The starting design is a 92-residue helical minibinder that lays its first and third helices against the chemotaxis protein CheX from Paracoccaceae.

Target sequence: MQTITLAPRLDLSQVRPLATTLREASGTDLVIDASGVTHLGGLAFQVIASAAKDAQAAGTSFTITPRSEAFEQALELFGLVPADLQTGEAA

Starting binder sequence: SMNPAEAAADNALFMAILKEQNIIADEMVEKLKEIKGLPPKEFKKIVKEMIKETEKKYKKMEKDINKVKDPNDKKFLISATEVYLELLKNLV

Predicted complex (target, then binder):
């Protein structure tokens, strides 16, 4: 299990570092700490969604907890709840 | 397999495409915020147009994406287009 803490402002400058971190952690059980996120850019959100999809394909757990209000609002914009991006064991 | 000059050029190509994808993604987010209060039928109609326009933009990027040599960078760019279209399609 590995915990990855998201930067507060996930704009273009953070997309490549985040993608690299998630790619290198691929195939392991992941906890994404989104509690500090104040701004979630569209492409950064795509990176997180892609990692969630990869975890589903690999059969590894992927949880996003805790979550900031900004992160929750980004999910809502796409008609999603946290469970839509989480895999494995429920949370 | 790449010398330093080739690696620098490849990274520059990747970053140019990434910047363009970021603009497309941010415009989509702003448009979704604009329309989220509309009646469901009107909202879905606009999202369907957004899907078509986004597909057109990604098709224009396809040649440049295929030129990216770093396999992780290339996979990322391809995945970005696929995931984002899937997210939009979930709204219709």
């Amino acid at each position: 299990m590995q915990t990855i803490t998201l930067a507060p402002r996930l704009d273009l400058s953070q997309v490549r570092p985040l993608a690299t971190t998630l790619r290198e952690a691929s195939g392991t059980d992941l906890v994404i700490d989104a509690s500090g996120v104040t701004h979630l850019g569209g492409l950064a959100f795509q990176v997180i969604a892609s990692a969630a999809k990869d975890a589903q394909a690999a059969g590894t757990s992927f949880t996003i907890t805790p979550r900031s209000e900004a992160f929750e609002q980004a999910l809502e914009l796409f008609g999603l709840v946290p469970a839509d991006l989480q895999t494995g064991e429920a949370a | 397999s790449m010398n330093p000059a080739e690696a620098a050029a490849d990274n520059a190509l990747f970053m140019a495409i990434l910047k363009e994808q970021n603009i497309i993604a941010d415009e989509m987010v702003e448009k979704l915020k604009e329309i989220k209060g509309l009646p469901p039928k009107e909202f879905k109609k606009i999202v369907k147009e957004m899907i078509k326009e986004t597909e057109k933009k990604y098709k224009k990027m396809e040649k440049d994406i295929n030129k990216v040599k770093d396999p992780n960078d290339k996979k990322f760019l391809i995945s970005a287009t696929e995931v984002y279209l899937e997210l939009l399609k979930n709204l219709v």

Along binder helix 1, Phe14 meets target Arg16, Leu18 rests against target Leu12, Val15 and Leu43, and Val29 and Leu32 cover target Leu77 and Phe78. Binder helix 3 runs alongside, with a mostly nonpolar face and salt bridges from Asp73 to target Arg16 and from Glu86 to target Lys53. All structures and outcomes here are computed predictions, not assay results.

## Variant 1

Is it true that F14W/Y84F favors binding relative to the starting design? No, predicted binding is about the same. Binder Trp14 lies against target Arg16 as phenylalanine did. Binder Phe84 keeps target Gln46 and Phe78 but, lacking a hydroxyl, loses the hydrogen bond to the backbone of target Gly42. That bond seems dispensable, unless Trp14 compensates. The start remains the running best.

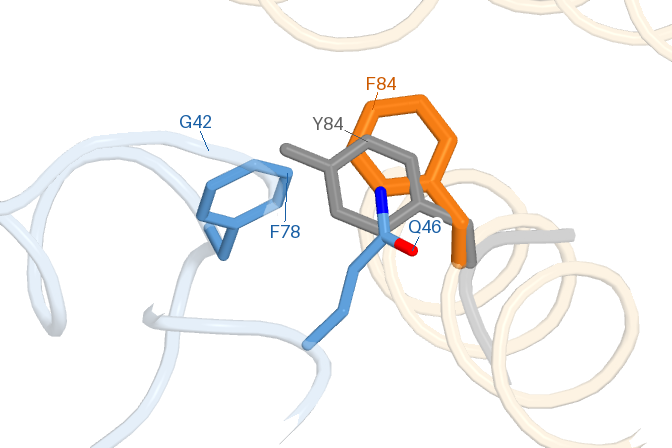
Y84F beside target Gly42, Gln46 and Phe78, with the old side chain gray, the new one orange and target residues blue. Throughout, dashed lines are the polar contacts of just the one model drawn; some don't hold up in repeat predictions, and the text doesn't count them.

## Variant 2

Does L32A/V83L help, hurt or make no difference? It hurts predicted binding badly. In the running best, binder Leu32 covers target Leu77 and Phe78, while binder Val83 fits against target Gln46, Ala49 and Ser50. The variant cannot be placed reliably on CheX, so lost nonpolar cover at 32 and crowding at 83 are only possibilities.

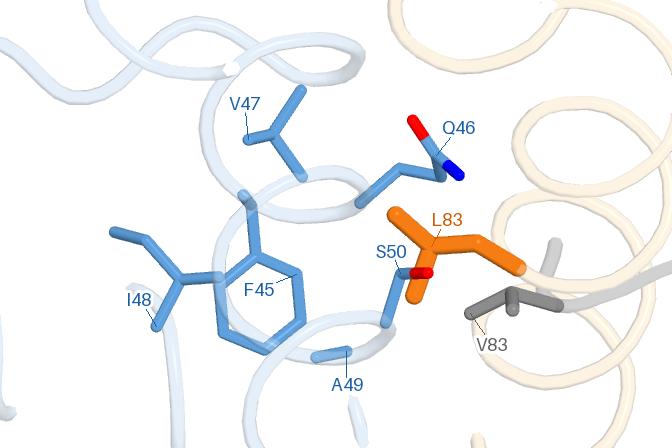
V83L overlaid on the earlier design's pose, near target Gln46, Ala49 and Ser50.

## Variant 3

Does E42V gain or lose affinity? Neither, as predicted affinity is roughly conserved. Binder position 42 lies on helix 2, where neither glutamate nor valine makes lasting contact with CheX, which probably explains why removing the charge matters little.

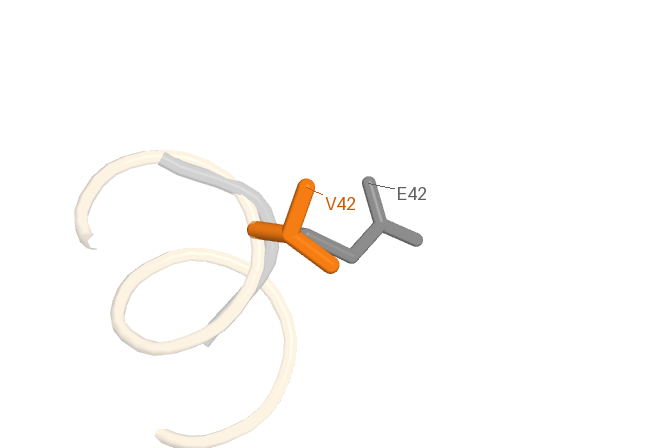
E42V, with no target residue close enough to draw.

## Variant 4

Would F76L favor binding over the running best? Yes, by a large predicted margin. On helix 3, binder Phe76 touches target Val15, Ala19 and Val47, whereas leucine keeps only Ala19. Binder Val83 also loses target Ala49. A smaller side chain may let the helix settle more comfortably, but the contacts alone do not explain the gain. F76L is carried forward.

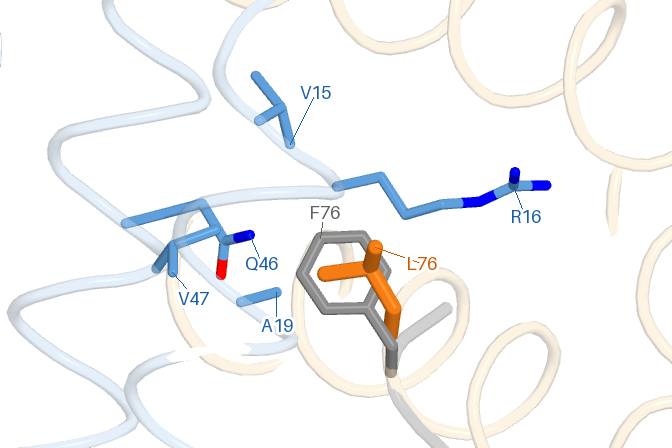
F76L among target Val15, Arg16, Ala19 and Val47.

## Variant 5

Is Y84I helpful, harmful or neutral? It helps predicted binding. Binder Tyr84 spans target Gly42, Gln46 and Phe78, while isoleucine touches just Gln46. Binder Met28 now reaches target Phe78 and binder Leu76 reaches target Arg16, although binder Ala80 leaves target Gln46. Removing the ring plausibly makes room for neighbors to approach. Y84I joins the running best.

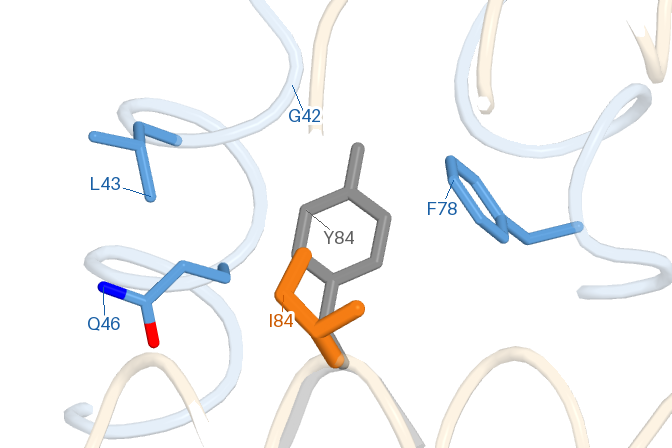
Y84I near target Gly42, Leu43, Gln46 and Phe78.

## Variant 6

Does affinity rise or fall with E86R? It is predicted to fall. Binder Glu86, on helix 3, forms a salt bridge with target Lys53. Arginine still touches that lysine but brings a positive charge up to it, probably turning attraction into repulsion.

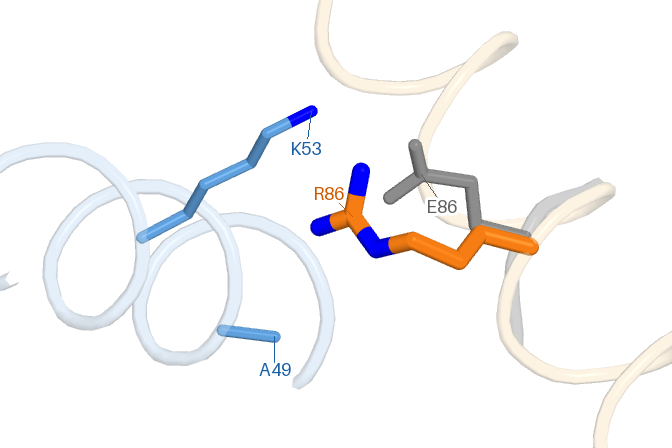
E86R beside target Ala49 and Lys53.

## Variant 7

Is it true that N22F/L91I favors binding? No, it is predicted to disfavor binding strongly. Binder Asn22 sits against target Leu12 and Leu43, and phenylalanine extends to target Asp11 as well, possibly shielding that charge from water. Binder Ile91 keeps leucine's contact with target Phe78, though with a different branching shape. Either substitution could be responsible.

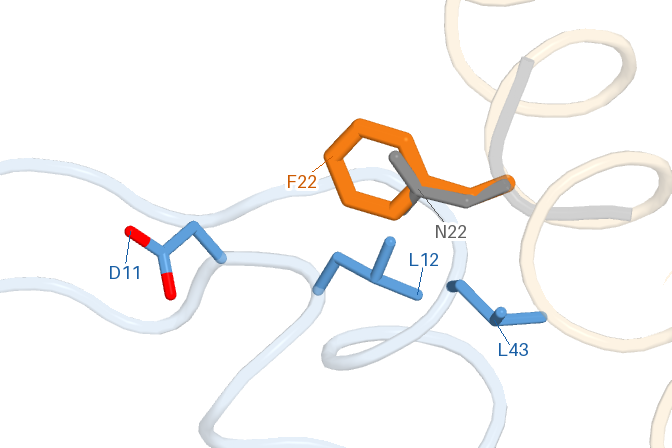
N22F near target Asp11, Leu12 and Leu43.

## Variant 8

How would you rate A25L: helpful, harmful or neutral? Harmful, by prediction. Binder Leu25 meets the same target residues as alanine, Gly42 and Leu43. Elsewhere, target Phe78 trades binder Met28 for Ile84, and binder Asn72 and Leu76 lose their links to target Arg23 and Arg16, respectively. Glycine lets a helix approach closely, so extra bulk may wedge the partners apart.

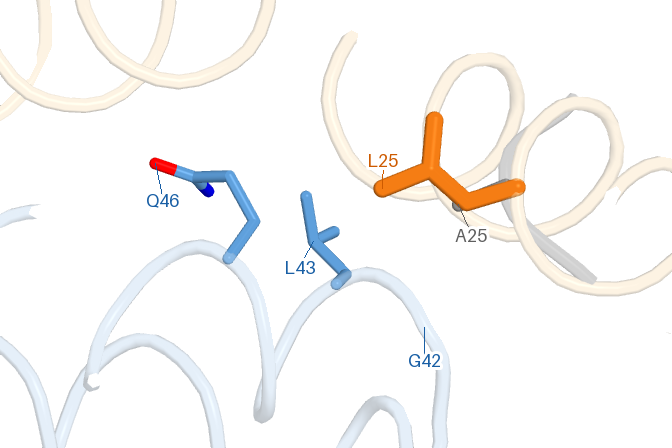
A25L facing target Gly42, Leu43 and Gln46.

## Variant 9

Does S79D gain or lose affinity against the running best? Neither, since computed affinity hardly moves. Binder Ser79 hydrogen-bonds to target Ser50. Aspartate gives up that bond and sits near the like charge of target Asp54, but a new hydrogen bond from the backbone of binder Ala80 to target Gln46 may offset the cost. Ser79 stays.

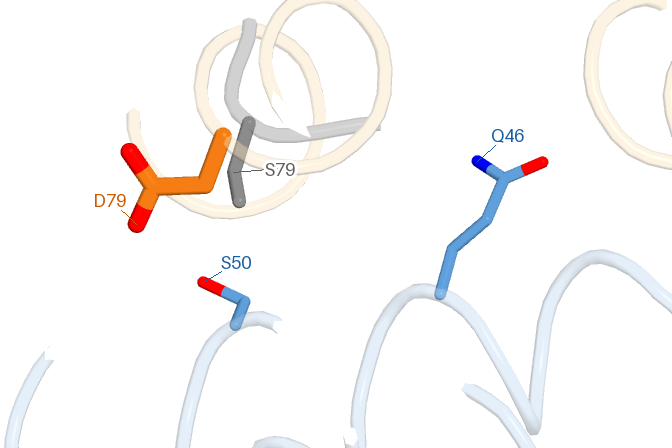
S79D beside target Gln46 and Ser50.

## Variant 10

Would L32V/L87F favor binding? No, modelled binding is far worse. The shorter binder Val32 keeps target Leu77 but no longer reaches Phe78. Binder Phe87 retains leucine's contacts with target Phe45, Gln46 and Phe78 and adds Ala49, while binder Ser79 loses its hydrogen bond to target Ser50. Shrinking one side chain and enlarging another may unsettle the nonpolar cluster around target Phe78.

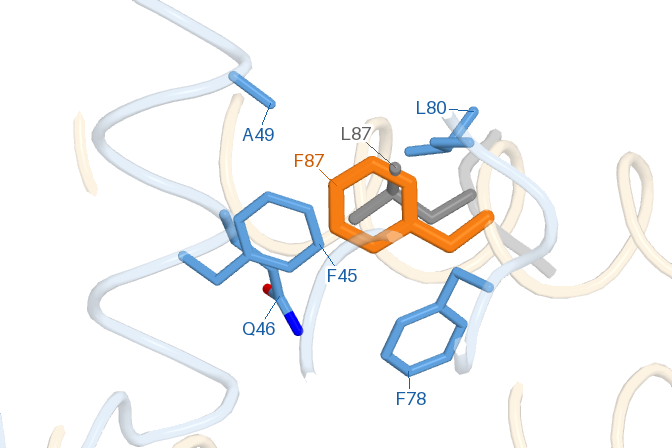
L87F among target Phe45, Gln46, Ala49 and Phe78.

## Variant 11

Does L76F/A80L help, hurt or come out neutral? It is predicted to be neutral. Binder Phe76 regains target Val15 and Val47 but leaves Arg16. Binder Ala80 only grazes target Leu43 and Gln46, whereas leucine presses against both and target Val47, and its backbone hydrogen-bonds to Gln46. Since F76L alone helps so much, Leu80 may be compensating for its reversal. Neither substitution is kept.

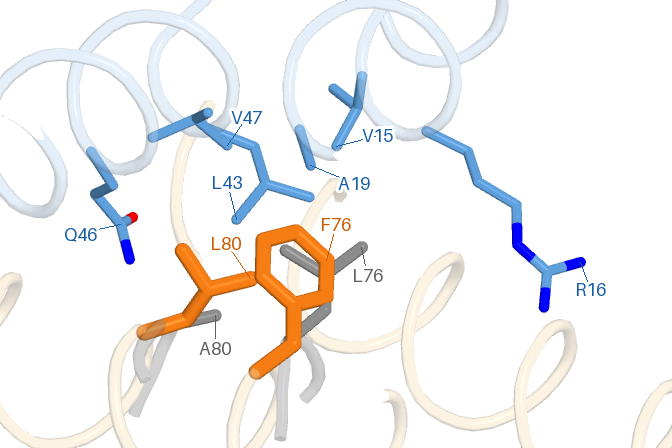
L76F/A80L near target Val15, Arg16, Ala19, Leu43, Gln46 and Val47.

## Variant 12

Is affinity gained or lost with L32W/L91I? A great deal of predicted affinity is lost. Binder Trp32 still covers target Leu77 and Phe78 and adds a hydrogen bond to the Leu77 backbone. However, binder Ile91 only brushes Phe78, and binder Met28 and Val29 lose contacts with this patch. The large ring may displace its neighbors, though L91I could equally be at fault.

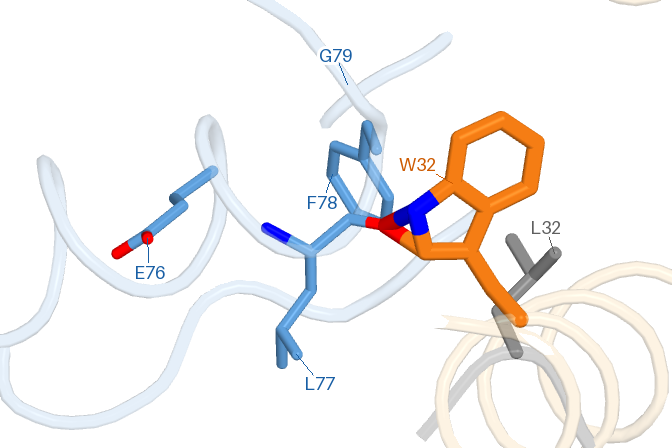
L32W beside target Glu76, Leu77, Phe78 and Gly79.

## Variant 13

Is it true that F14L favors binding? No, it is expected to disfavor binding. Binder Leu14 still touches target Arg16, but a flat aromatic ring probably suits arginine's flat, charged end better than a branched aliphatic group does. That reading fits the earlier tolerance of tryptophan. Binder Asn72 also loses its hydrogen bond to target Arg23.

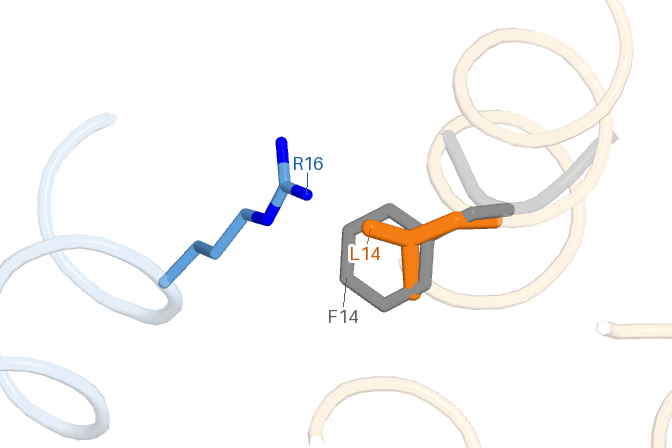
F14L against target Arg16.

## Variant 14

Is Q21L/I84A helpful, harmful or neutral? It helps computed binding. Binder Leu21 meets target Leu43 as glutamine did, now offering it a nonpolar partner. Binder Ala84 keeps isoleucine's contact with target Gln46 using less bulk. Either could supply the gain, which comes despite the loss of the hydrogen bond between binder Asn72 and target Arg23. Both enter the running best.

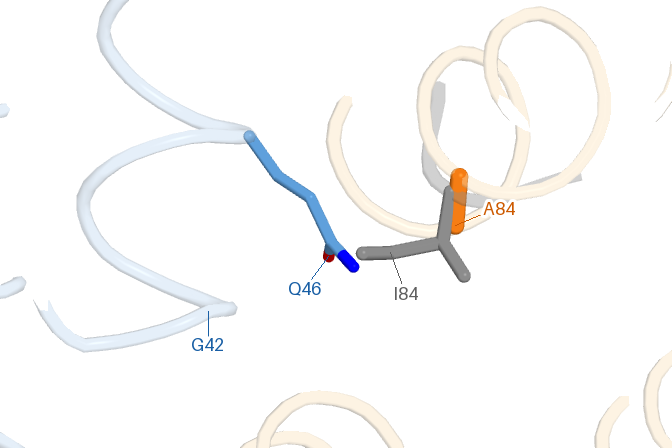
I84A near target Gly42 and Gln46.

## Variant 15

Does N22M/V83N gain or lose affinity? It suffers a large predicted loss. Binder Met22 reaches beyond target Leu12 to Leu43 and Asp11, as phenylalanine did. Binder Asn83 hydrogen-bonds to target Ser50 but gives up valine's contacts with target Gln46 and Ala49. Bulk at 22, lost nonpolar packing at 83, or both may be responsible.

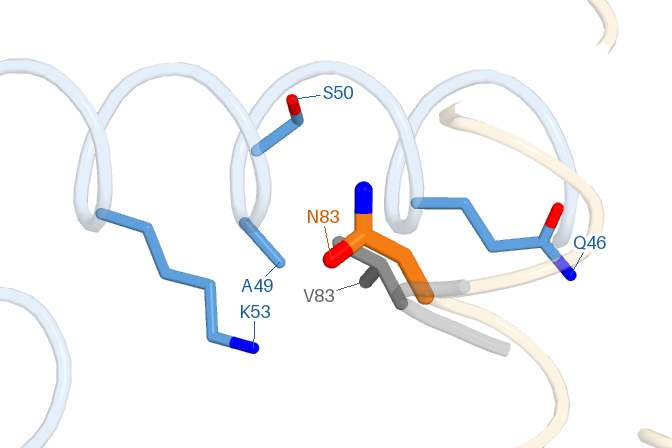
V83N among target Gln46, Ala49, Ser50 and Lys53.

## Variant 16

Would K36H favor binding over the running best? No, predicted binding is essentially unaffected. Binder Lys36, at the end of helix 1, has no steady partner on CheX, and histidine merely skims target Glu76 and Leu77. The position seems too peripheral to matter, and lysine stays.

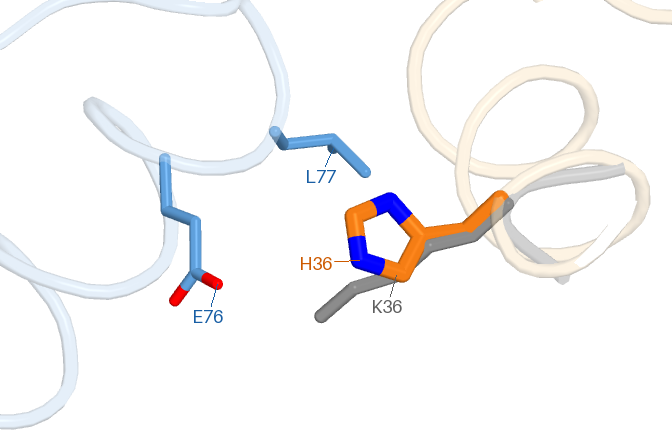
K36H near target Glu76 and Leu77.

## Variant 17

Does E86F help, hurt or make no difference? It makes little predicted difference and is not kept. Binder Phe86 gives up the salt bridge but still lies against target Lys53. Set beside E86R, this suggests that avoiding a like charge matters more than keeping the bridge.

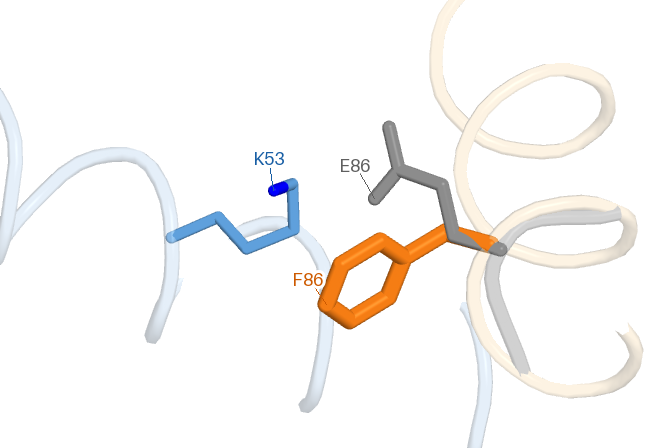
E86F against target Lys53.

## Variant 18

Does affinity rise or fall with L32I/N72H? Neither, as modelled affinity stays about level. Binder Ile32 matches leucine in size and keeps both target Leu77 and Phe78, while binder His72 touches target Arg23 as asparagine did. The preserved contacts probably explain the tolerance, and the running best stands.

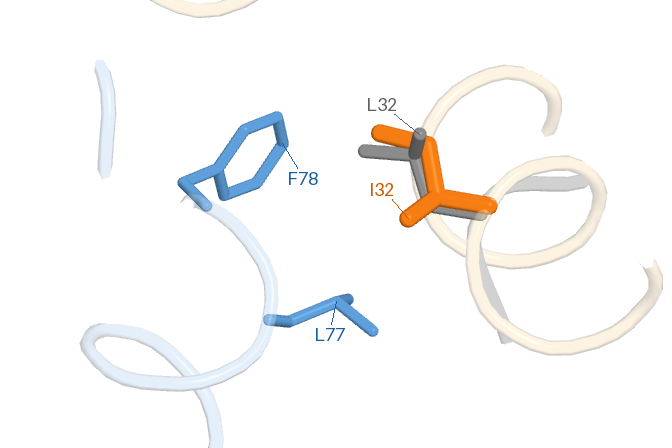
L32I beside target Leu77 and Phe78.

## Variant 19

Is it true that N22S/K31T favors binding? No, predicted binding is about the same, and neither substitution is kept. Binder Ser22 retains target Leu12 and adds Leu43 without reaching Asp11, consistent with a site suited to small polar side chains. Binder position 31 has no lasting target contact as lysine or threonine.

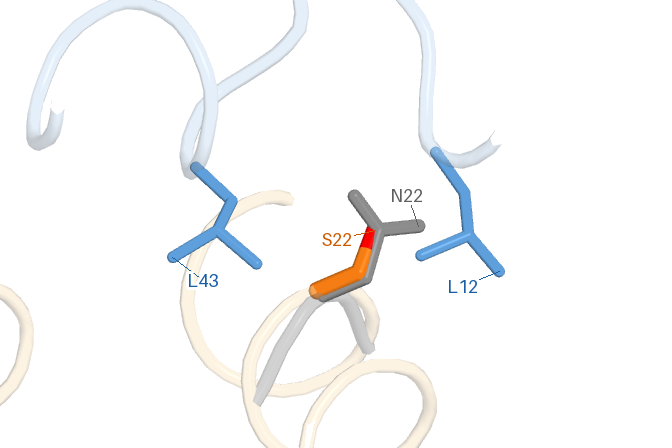
N22S near target Leu12 and Leu43.

## What the predictions favor

The best design overall is variant 14, which carries Q21L/F76L/Y84A relative to the start. It is predicted to bind far better than the start, with a confidently modelled interface.

Final binder sequence: SMNPAEAAADNALFMAILKELNIIADEMVEKLKEIKGLPPKEFKKIVKEMIKETEKKYKKMEKDINKVKDPNDKKLLISATEVALELLKNLV

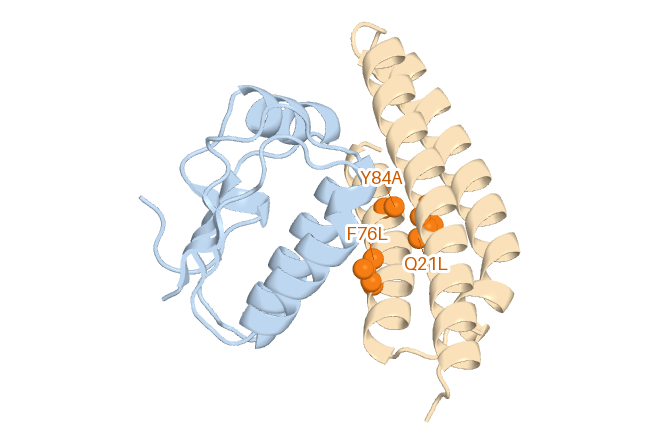
The final complex, with CheX pale blue, the binder pale orange and the Q21L/F76L/Y84A side chains as orange spheres.

The predictions favor a largely nonpolar face of modest bulk. On binder helix 3, the clearest preferences are leucine at 76, facing target Ala19, at least while 80 is alanine, and something smaller than tyrosine at 84, facing target Gln46. On helix 1, they favor an aromatic ring at 14 against target Arg16, alanine at 25 against target Gly42, and possibly leucine at 21 against target Leu43.

Paired substitutions suggest, less firmly, keeping binder Val83 against target Ala49, a small polar residue at binder 22, and the binder cluster around target Phe78: leucine or isoleucine at 32, with Leu87 and Leu91. The predictions argue against a positive charge facing target Lys53, extra bulk at binder 25 and perhaps 22, and probably against trading snug nonpolar contact for an added hydrogen bond.